# Mutating a minibinder against an ABM domain-containing protein

Target, an ABM domain-containing protein: MLTVIATLSSENSDAERLLTELENLQQSSRQEVGCLRYELSVKNDAEQTTYLVSEQWASNEHFEAHKNAPHFKAFGDAVGAFITSTNIDVYKTIG

Starting minibinder: SLEEVIRRLARETERELEEMKERIMRRVLREARNFREARAALRRELREVGRKFYKRISEELDFEQATKVKNRAVNKAFRELLRRLRRRFGA

In silico complex, binder last:
Amino acid sequence: MLTVIATLSSENSDAERLLTELENLQQSSRQEVGCLRYELSVKNDAEQTTYLVSEQWASNEHFEAHKNAPHFKAFGDAVGAFITSTNIDVYKTIG
Amino acid sequence: SLEEVIRRLARETERELEEMKERIMRRVLREARNFREARAALRRELREVGRKFYKRISEELDFEQATKVKNRAVNKAFRELLRRLRRRFGA
């Protein structure tokens, strides 16, 4: 079982577009086999908006399938150009 | 290997961006009357440059790596050119 913590940032002018695309990704991801949790959080600063995506996947295989899913590719195509920071950390869930 | 692809794309992106810096600065300084306007213009220029690089890089790298490669190059250029703008405008 995996816990995945992703942070994605954009300029404030892109934050609404990024949120819309994250909501679409969340909806599609929650339909995937092996998606146990997919939650969005937000932090606003004067110049940047950062979204935290907290995920839980049943296995490495499920998470790999997620990264290859058409809706994940579509997300990247829609937002990748204006994202100013990305970080994705994968943890083994222990409790 | 994936690491070789990442390094090649990073090197190519940074080199191409370096070749563009003076043209970017000329455009920024032509339209901006003060530091605030210059910073905004620089951000717009580098956003457009980043869009071009991401589109190309994403043909070879997944989302996480493509954004990291693009952002590393763009953020480095922004910091360098912003320092030049600060000196020019006394900010």
């Amino acid at each position: 079982m995996l816990t995945v913590i992703a942070t994605l940032s954009s300029e404030n002018s892109d934050a609404e577009r990024l949120l819309t695309e994250l909501e679409n990704l969340q909806q599609s991801s929650r339909q995937e086999v092996g998606c146990l949790r997919y939650e969005l959080s937000v932090k606003n600063d004067a110049e940047q908006t950062t979204y935290l995506v907290s995920e839980q996947w049943a296995s490495n295989e499920h998470f790999e399938a997620h990264k290859n899913a058409p809706h994940f590719k579509a997300f990247g195509d829609a937002v990748g150009a204006f994202i100013t920071s990305t970080n994705i950390d994968v943890y083994k869930t222990i409790g | 290997s994936l690491e070789e692809v990442i390094r090649r794309l990073a090197r190519e992106t940074e080199r191409e961006l370096e070749e563009m810096k003076e043209r970017i600065m000329r455009r920024v300084l032509r339209e901006a009357r003060n530091f605030r306007e210059a910073r905004a213009a620089l951000r717009r220029e580098l956003r457009e440059v980043g869009r071009k690089f991401y589109k190309r890089i994403s043909e070879e790298l997944d989302f996480e790596q493509a954004t990291k490669v693009k952002n590393r190059a763009v953020n480095k250029a922004f910091r360098e050119l912003l320092r030049r703008l600060r000196r020019r405008f006394g900010a």

All structures and binding effects here were predicted by a model, and experiments might show something different.

1. E64R scored below the starting design. Glu64, on the binder's third helix, had rested against the target's Ile88, whereas arginine found no stable partner. The longer, positive side chain probably suited this site less well.

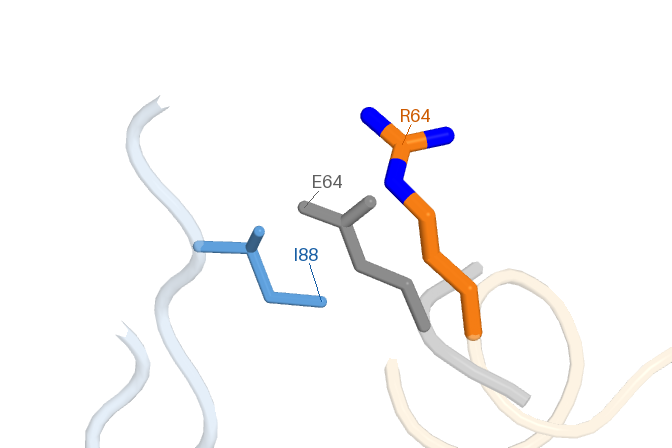
E64R beside the target's Ile88, with the old side chain in gray, the new one in orange and the target in blue. Here and below, any dashes link polar atoms that lie close in one sampled model; the text goes by what most predictions agree on, which may be fewer bonds.

2. R39A+R43T+F63L+E64W was predicted to impair binding relative to the start. On the second helix, Ala39 and Thr43 gave up salt bridges to the target's Glu47 and Glu11. Leu63 kept phenylalanine's contacts with the target's Phe72, Phe75 and Gly76 but no longer reached Leu8, Val79 or Thr86. Trp64 spread across a largely hydrophobic patch, apparently without offsetting these losses.

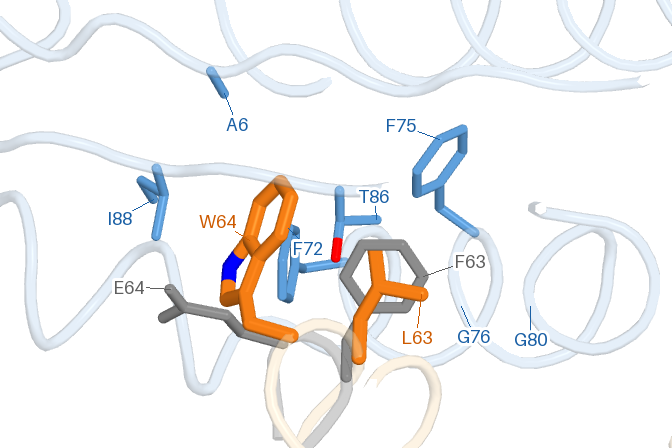
F63L and E64W with the target's Ala6, Phe72, Phe75, Thr86 and Ile88.

3. R43N+F63M+E64H also scored below the start. Asn43 replaced the salt bridge to the target's Glu11 with a hydrogen bond, and Met63 lost the target's Phe72, Val79 and Thr86. His64 gained a hydrogen bond to that threonine while the binder's Thr67 lost its own. Like leucine, methionine covered less surface than the aromatic ring, which may have contributed.

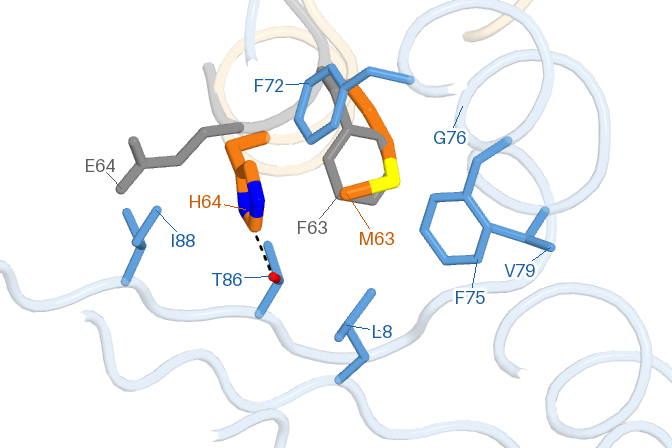
F63M and E64H among the target's Leu8, Phe72, Phe75, Val79, Thr86 and Ile88.

4. R36E+T67S+F78R was predicted to improve binding, and all three mutations were carried forward. Arg78 formed a salt bridge with the target's Glu11, where phenylalanine had made no lasting contact. Ser67 kept the hydrogen bond to the target's Thr86 but let go of Gly80, and position 36 stayed unengaged. The new charge pair was a plausible cause, though this design alone could not establish that.

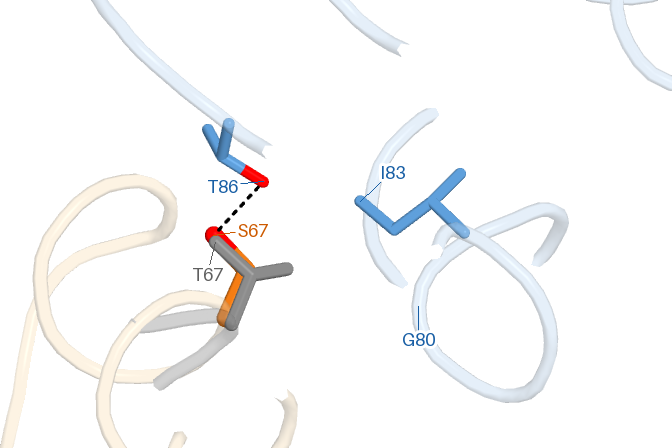
T67S near the target's Gly80, Ile83 and Thr86.

5. Adding N71S gave a design that scored above the best so far and replaced it. Asparagine had hydrogen-bonded to the target's Thr86; serine bonded instead to the backbone of Ile83 and still touched Thr84. The binder's Glu64 also gained a hydrogen bond to the backbone of the target's Ile88. The shorter side chain may have let the third helix settle better along the target's strand.

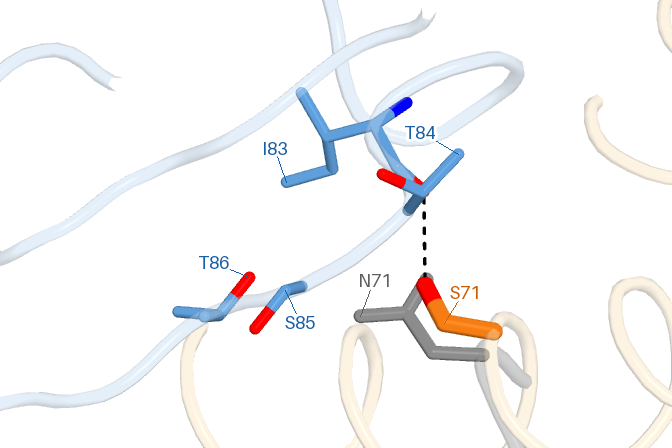
N71S alongside the target's Ile83, Thr84, Ser85 and Thr86.

6. R88H left predicted binding about the same and was not kept. Neither arginine nor histidine at this position, near the end of the third helix, engaged the target.

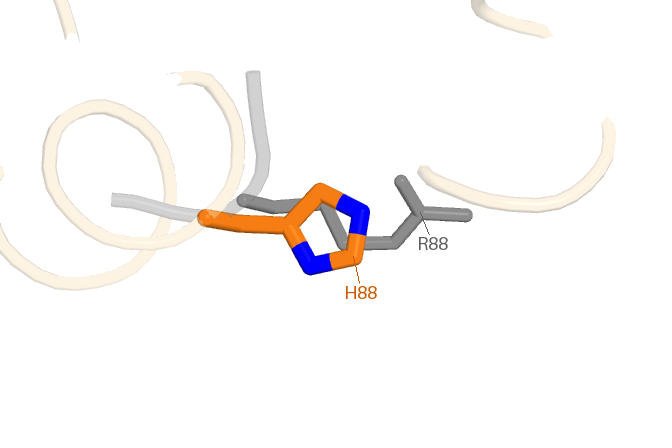
R88H, with no target residue near enough to draw.

7. E45A+Y54F+E64I scored far below the best design so far. Ile64 touched the target's Phe72 and Ile88 but lacked glutamate's hydrogen bond to the Ile88 backbone. Phe54 kept tyrosine's contact with the target's Gly80 but lost Gly76, and position 45 had no partner before or after. Removing polar groups at 54 and 64 may have been costly, but their effects were not separated.

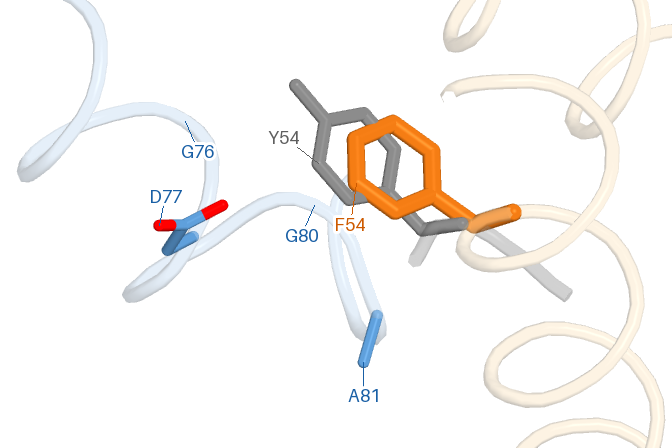
Y54F facing the target's Gly76, Asp77, Gly80 and Ala81.

8. R47M+K70M+N75H was predicted to impair binding. Met47 exchanged a salt bridge with the target's Asp14 for contact with Phe82. Met70 lost lysine's hydrogen bonds to the target backbone at Gly80 and Ile83, His75 lost asparagine's at Thr84, and the binder's Ser71 lost its backbone bond too. Thinning this polar network probably outweighed the contacts gained.

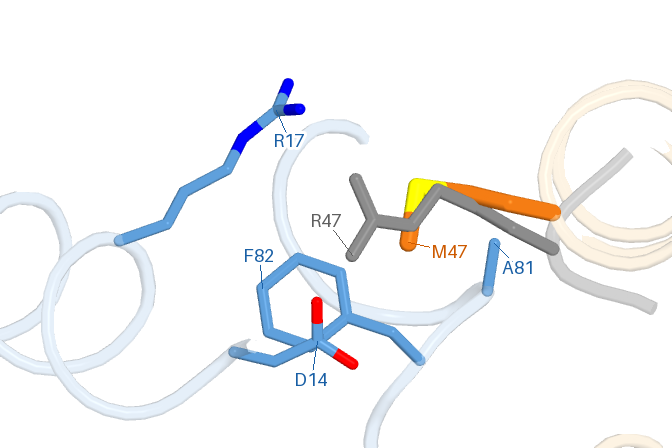
R47M with the target's Asp14, Arg17, Ala81 and Phe82.

9. With R43K+R47W+S71R+N75H, the binder scored far below the best design so far. It could not be placed reliably on the target, so its new contacts were unknown. The replaced residues had supplied salt bridges to the target's Glu11 and Asp14 and hydrogen bonds to Ser13, Ile83 and Thr84. Crowding from bulkier residues at 47 and 71 was one possible cause.

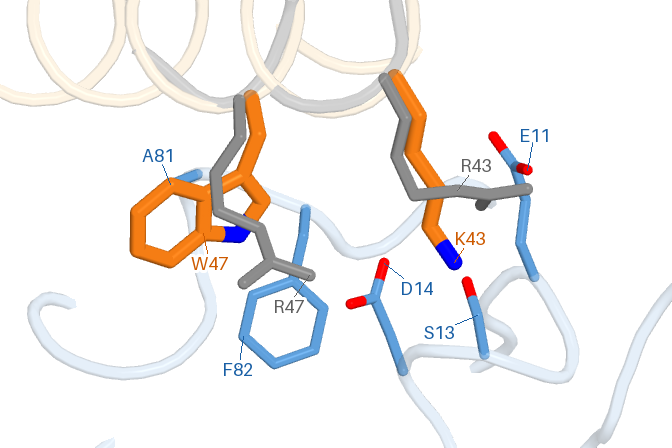
R47W and R43K laid onto the earlier design's pose, near the target's Glu11, Ser13, Asp14 and Phe82.

10. The reversion R78F was predicted to impair binding. Phenylalanine only grazed the target's Glu11, with which arginine had formed a salt bridge. Because it came alone, this mutation supported the idea that the charge pair had contributed to the gain in design 4.

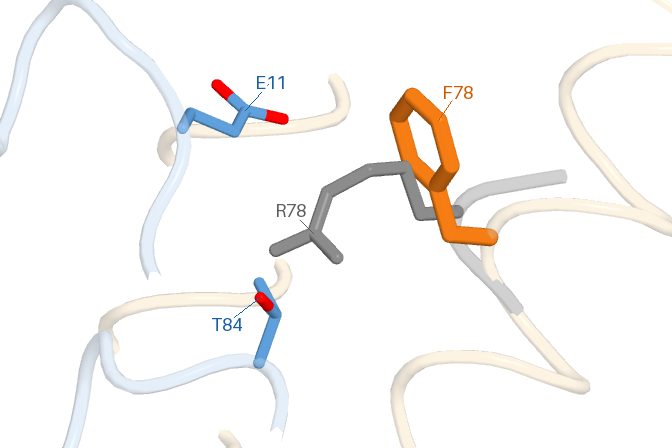
R78F beside the target's Glu11 and Thr84.

11. Y54F+K70A+R72K+R88H scored below the best design so far. This time Phe54 kept tyrosine's contacts, and positions 72 and 88 remained unengaged. Ala70 could not reproduce lysine's hydrogen bonds to the target's Gly80 and Ile83, and the binder's Ser71 again lost its backbone bond. That made K70A the likeliest cause, although it was not tested alone.

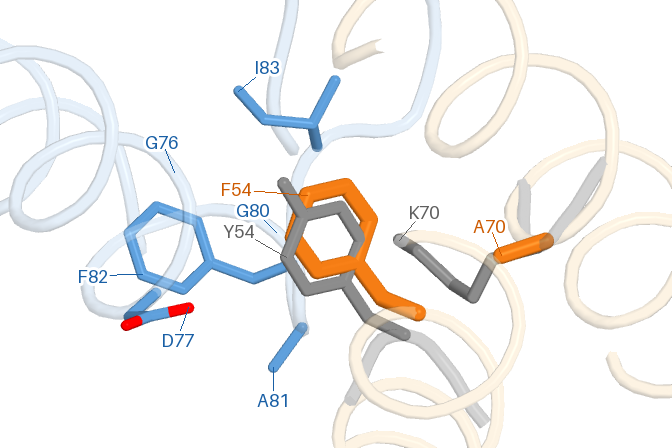
Y54F and K70A with the target's Gly76, Gly80, Ala81 and Ile83.

12. R47P+Y54W+K70H+R78T was predicted to impair binding severely. Pro47 and Thr78 lost the salt bridges to the target's Asp14 and Glu11, and proline may also have strained the second helix. His70 lay against the target's Ala81 without lysine's backbone bonds. Trp54 added a hydrogen bond to the target's Gly76, but the binder's Phe63 slipped off the target's Val79 and Thr86.

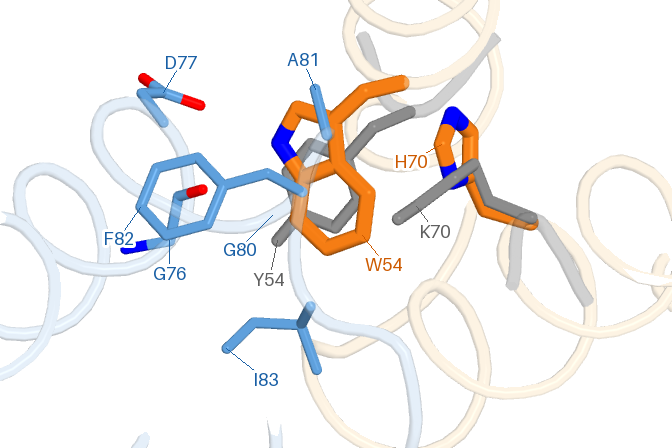
Y54W and K70H near the target's Gly76, Gly80, Ala81 and Ile83.

13. Y54H+E64L+K70V scored far below the best design so far. No dependable bound arrangement emerged, leaving only the old contacts as a guide. Glu64 and Lys70 had both hydrogen-bonded to the target backbone, which leucine and valine side chains cannot do. Histidine may also have been a poor substitute for tyrosine against the target's Gly76 and Gly80.

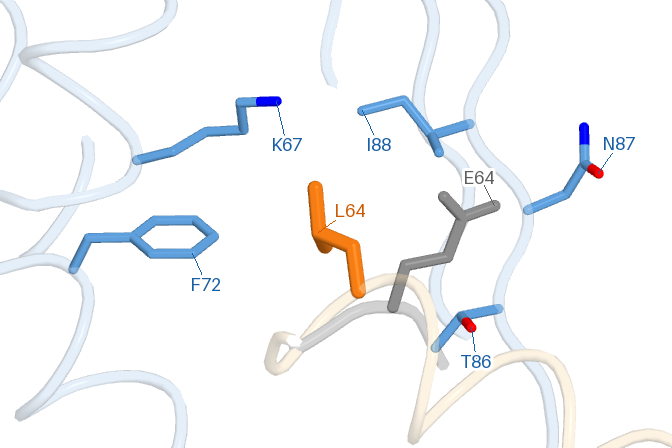
E64L among the target's Lys67, Phe72, Thr86, Asn87 and Ile88.

14. T13D+R23E+I57A+R72K scored above the best design so far, and all four mutations were kept. None of these positions, spread over the three helices, had a stable target contact before or after. The only contact gained was between the binder's Glu64 and the target's Thr86, so the interface offered little explanation. An indirect effect of lower net charge or altered helix packing was possible.

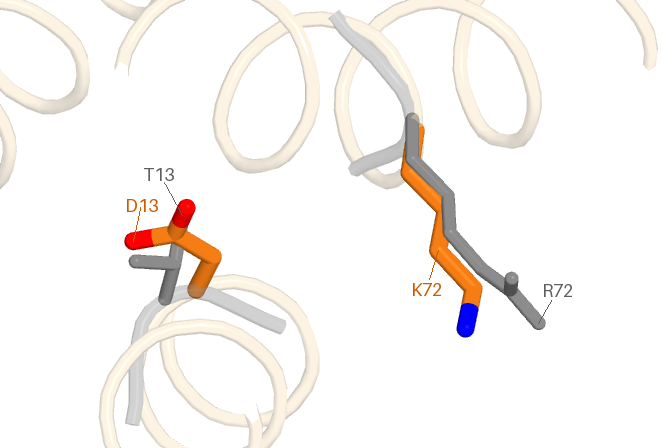
T13D and R72K, with no target residue close enough to show.

15. R11E+Y54F+K70R+R78F was predicted to impair binding greatly relative to design 14. The modelled complex was too uncertain to assign contacts. Arg11 had not engaged the target, but Tyr54, Lys70 and Arg78 all had. R78F had already been unfavorable alone, and arginine at 70 may have kept lysine's charge without matching its hydrogen-bonding geometry.

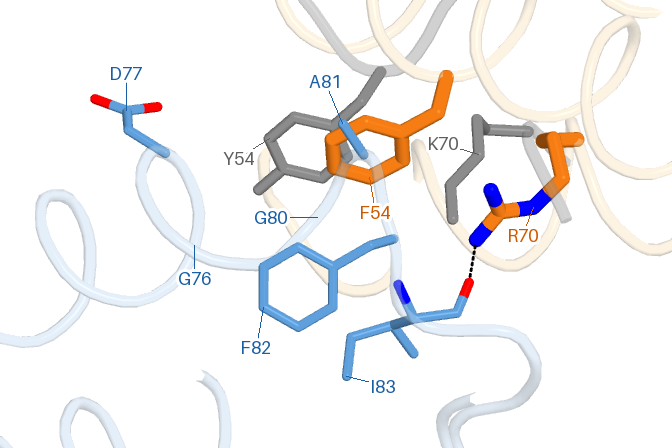
Y54F and K70R with the target's Gly76, Gly80, Ala81 and Ile83.

16. R47Q scored about level with the best design so far and was not adopted. Arginine had formed a salt bridge with the target's Asp14 while sitting near the like-charged Arg17. Neutral glutamine hydrogen-bonded to both and touched Phe82, while the binder's Arg43 took up a salt bridge to the target's Asp14. These gains and losses seemed to cancel.

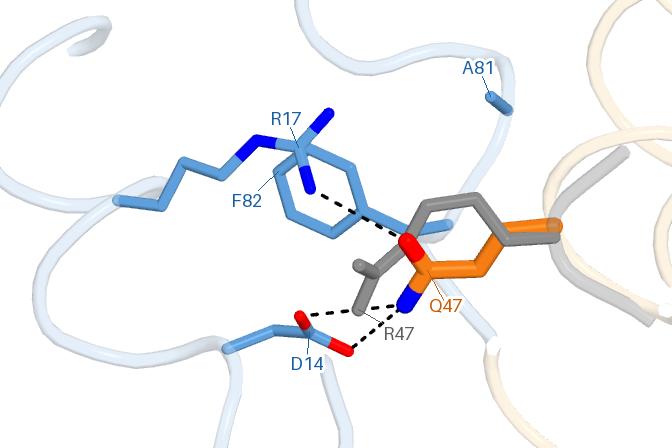
R47Q beside the target's Asp14, Arg17, Ala81 and Phe82.

Design 14 was the best overall. It carried T13D+R23E+R36E+I57A+T67S+N71S+R72K+F78R, scored far above the start and had a confidently predicted interface.

Its sequence: SLEEVIRRLAREDERELEEMKEEIMRRVLREARNFEEARAALRRELREVGRKFYKRASEELDFEQASKVKSKAVNKARRELLRRLRRRFGA

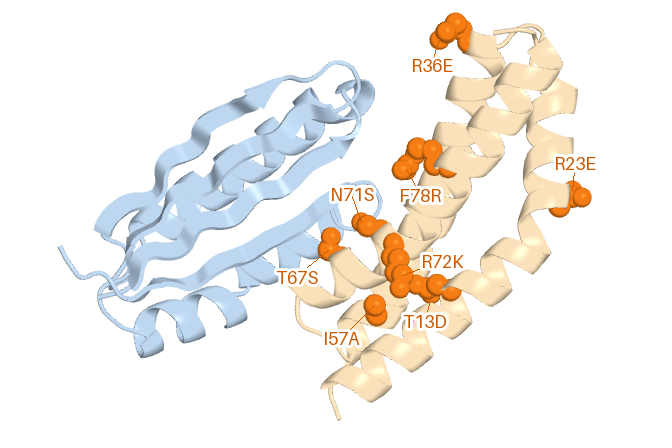
The whole final complex, with the target in pale blue, the binder in pale orange and side chains that differ from the start as orange spheres.

The predictions favored a binder that combined aromatic packing with a row of hydrogen bonds. Phenylalanine at 63 covered the target's hydrophobic patch of Leu8, Phe72, Phe75 and Val79, and tyrosine at 54 lay against its Gly76 and Gly80. The binder's Glu64, Lys70, Ser71 and Asn75 bonded to the target backbone between Gly80 and Ile88, and a small hydroxyl side chain at 67 met the target's Thr86. Single mutations gave the clearest preferences: glutamate over arginine at 64, serine over asparagine at 71, and arginine over phenylalanine at 78, opposite the target's Glu11. Position 47 accepted either arginine or glutamine.

The predictions disfavored designs that replaced the ring at 63, put hydrophobic residues at 64 or 70, or removed the positive charge at 78. Most of those changes came in groups, so their individual costs remained uncertain, but extra hydrophobic contact did not rescue predicted binding in designs that gave up polar anchors.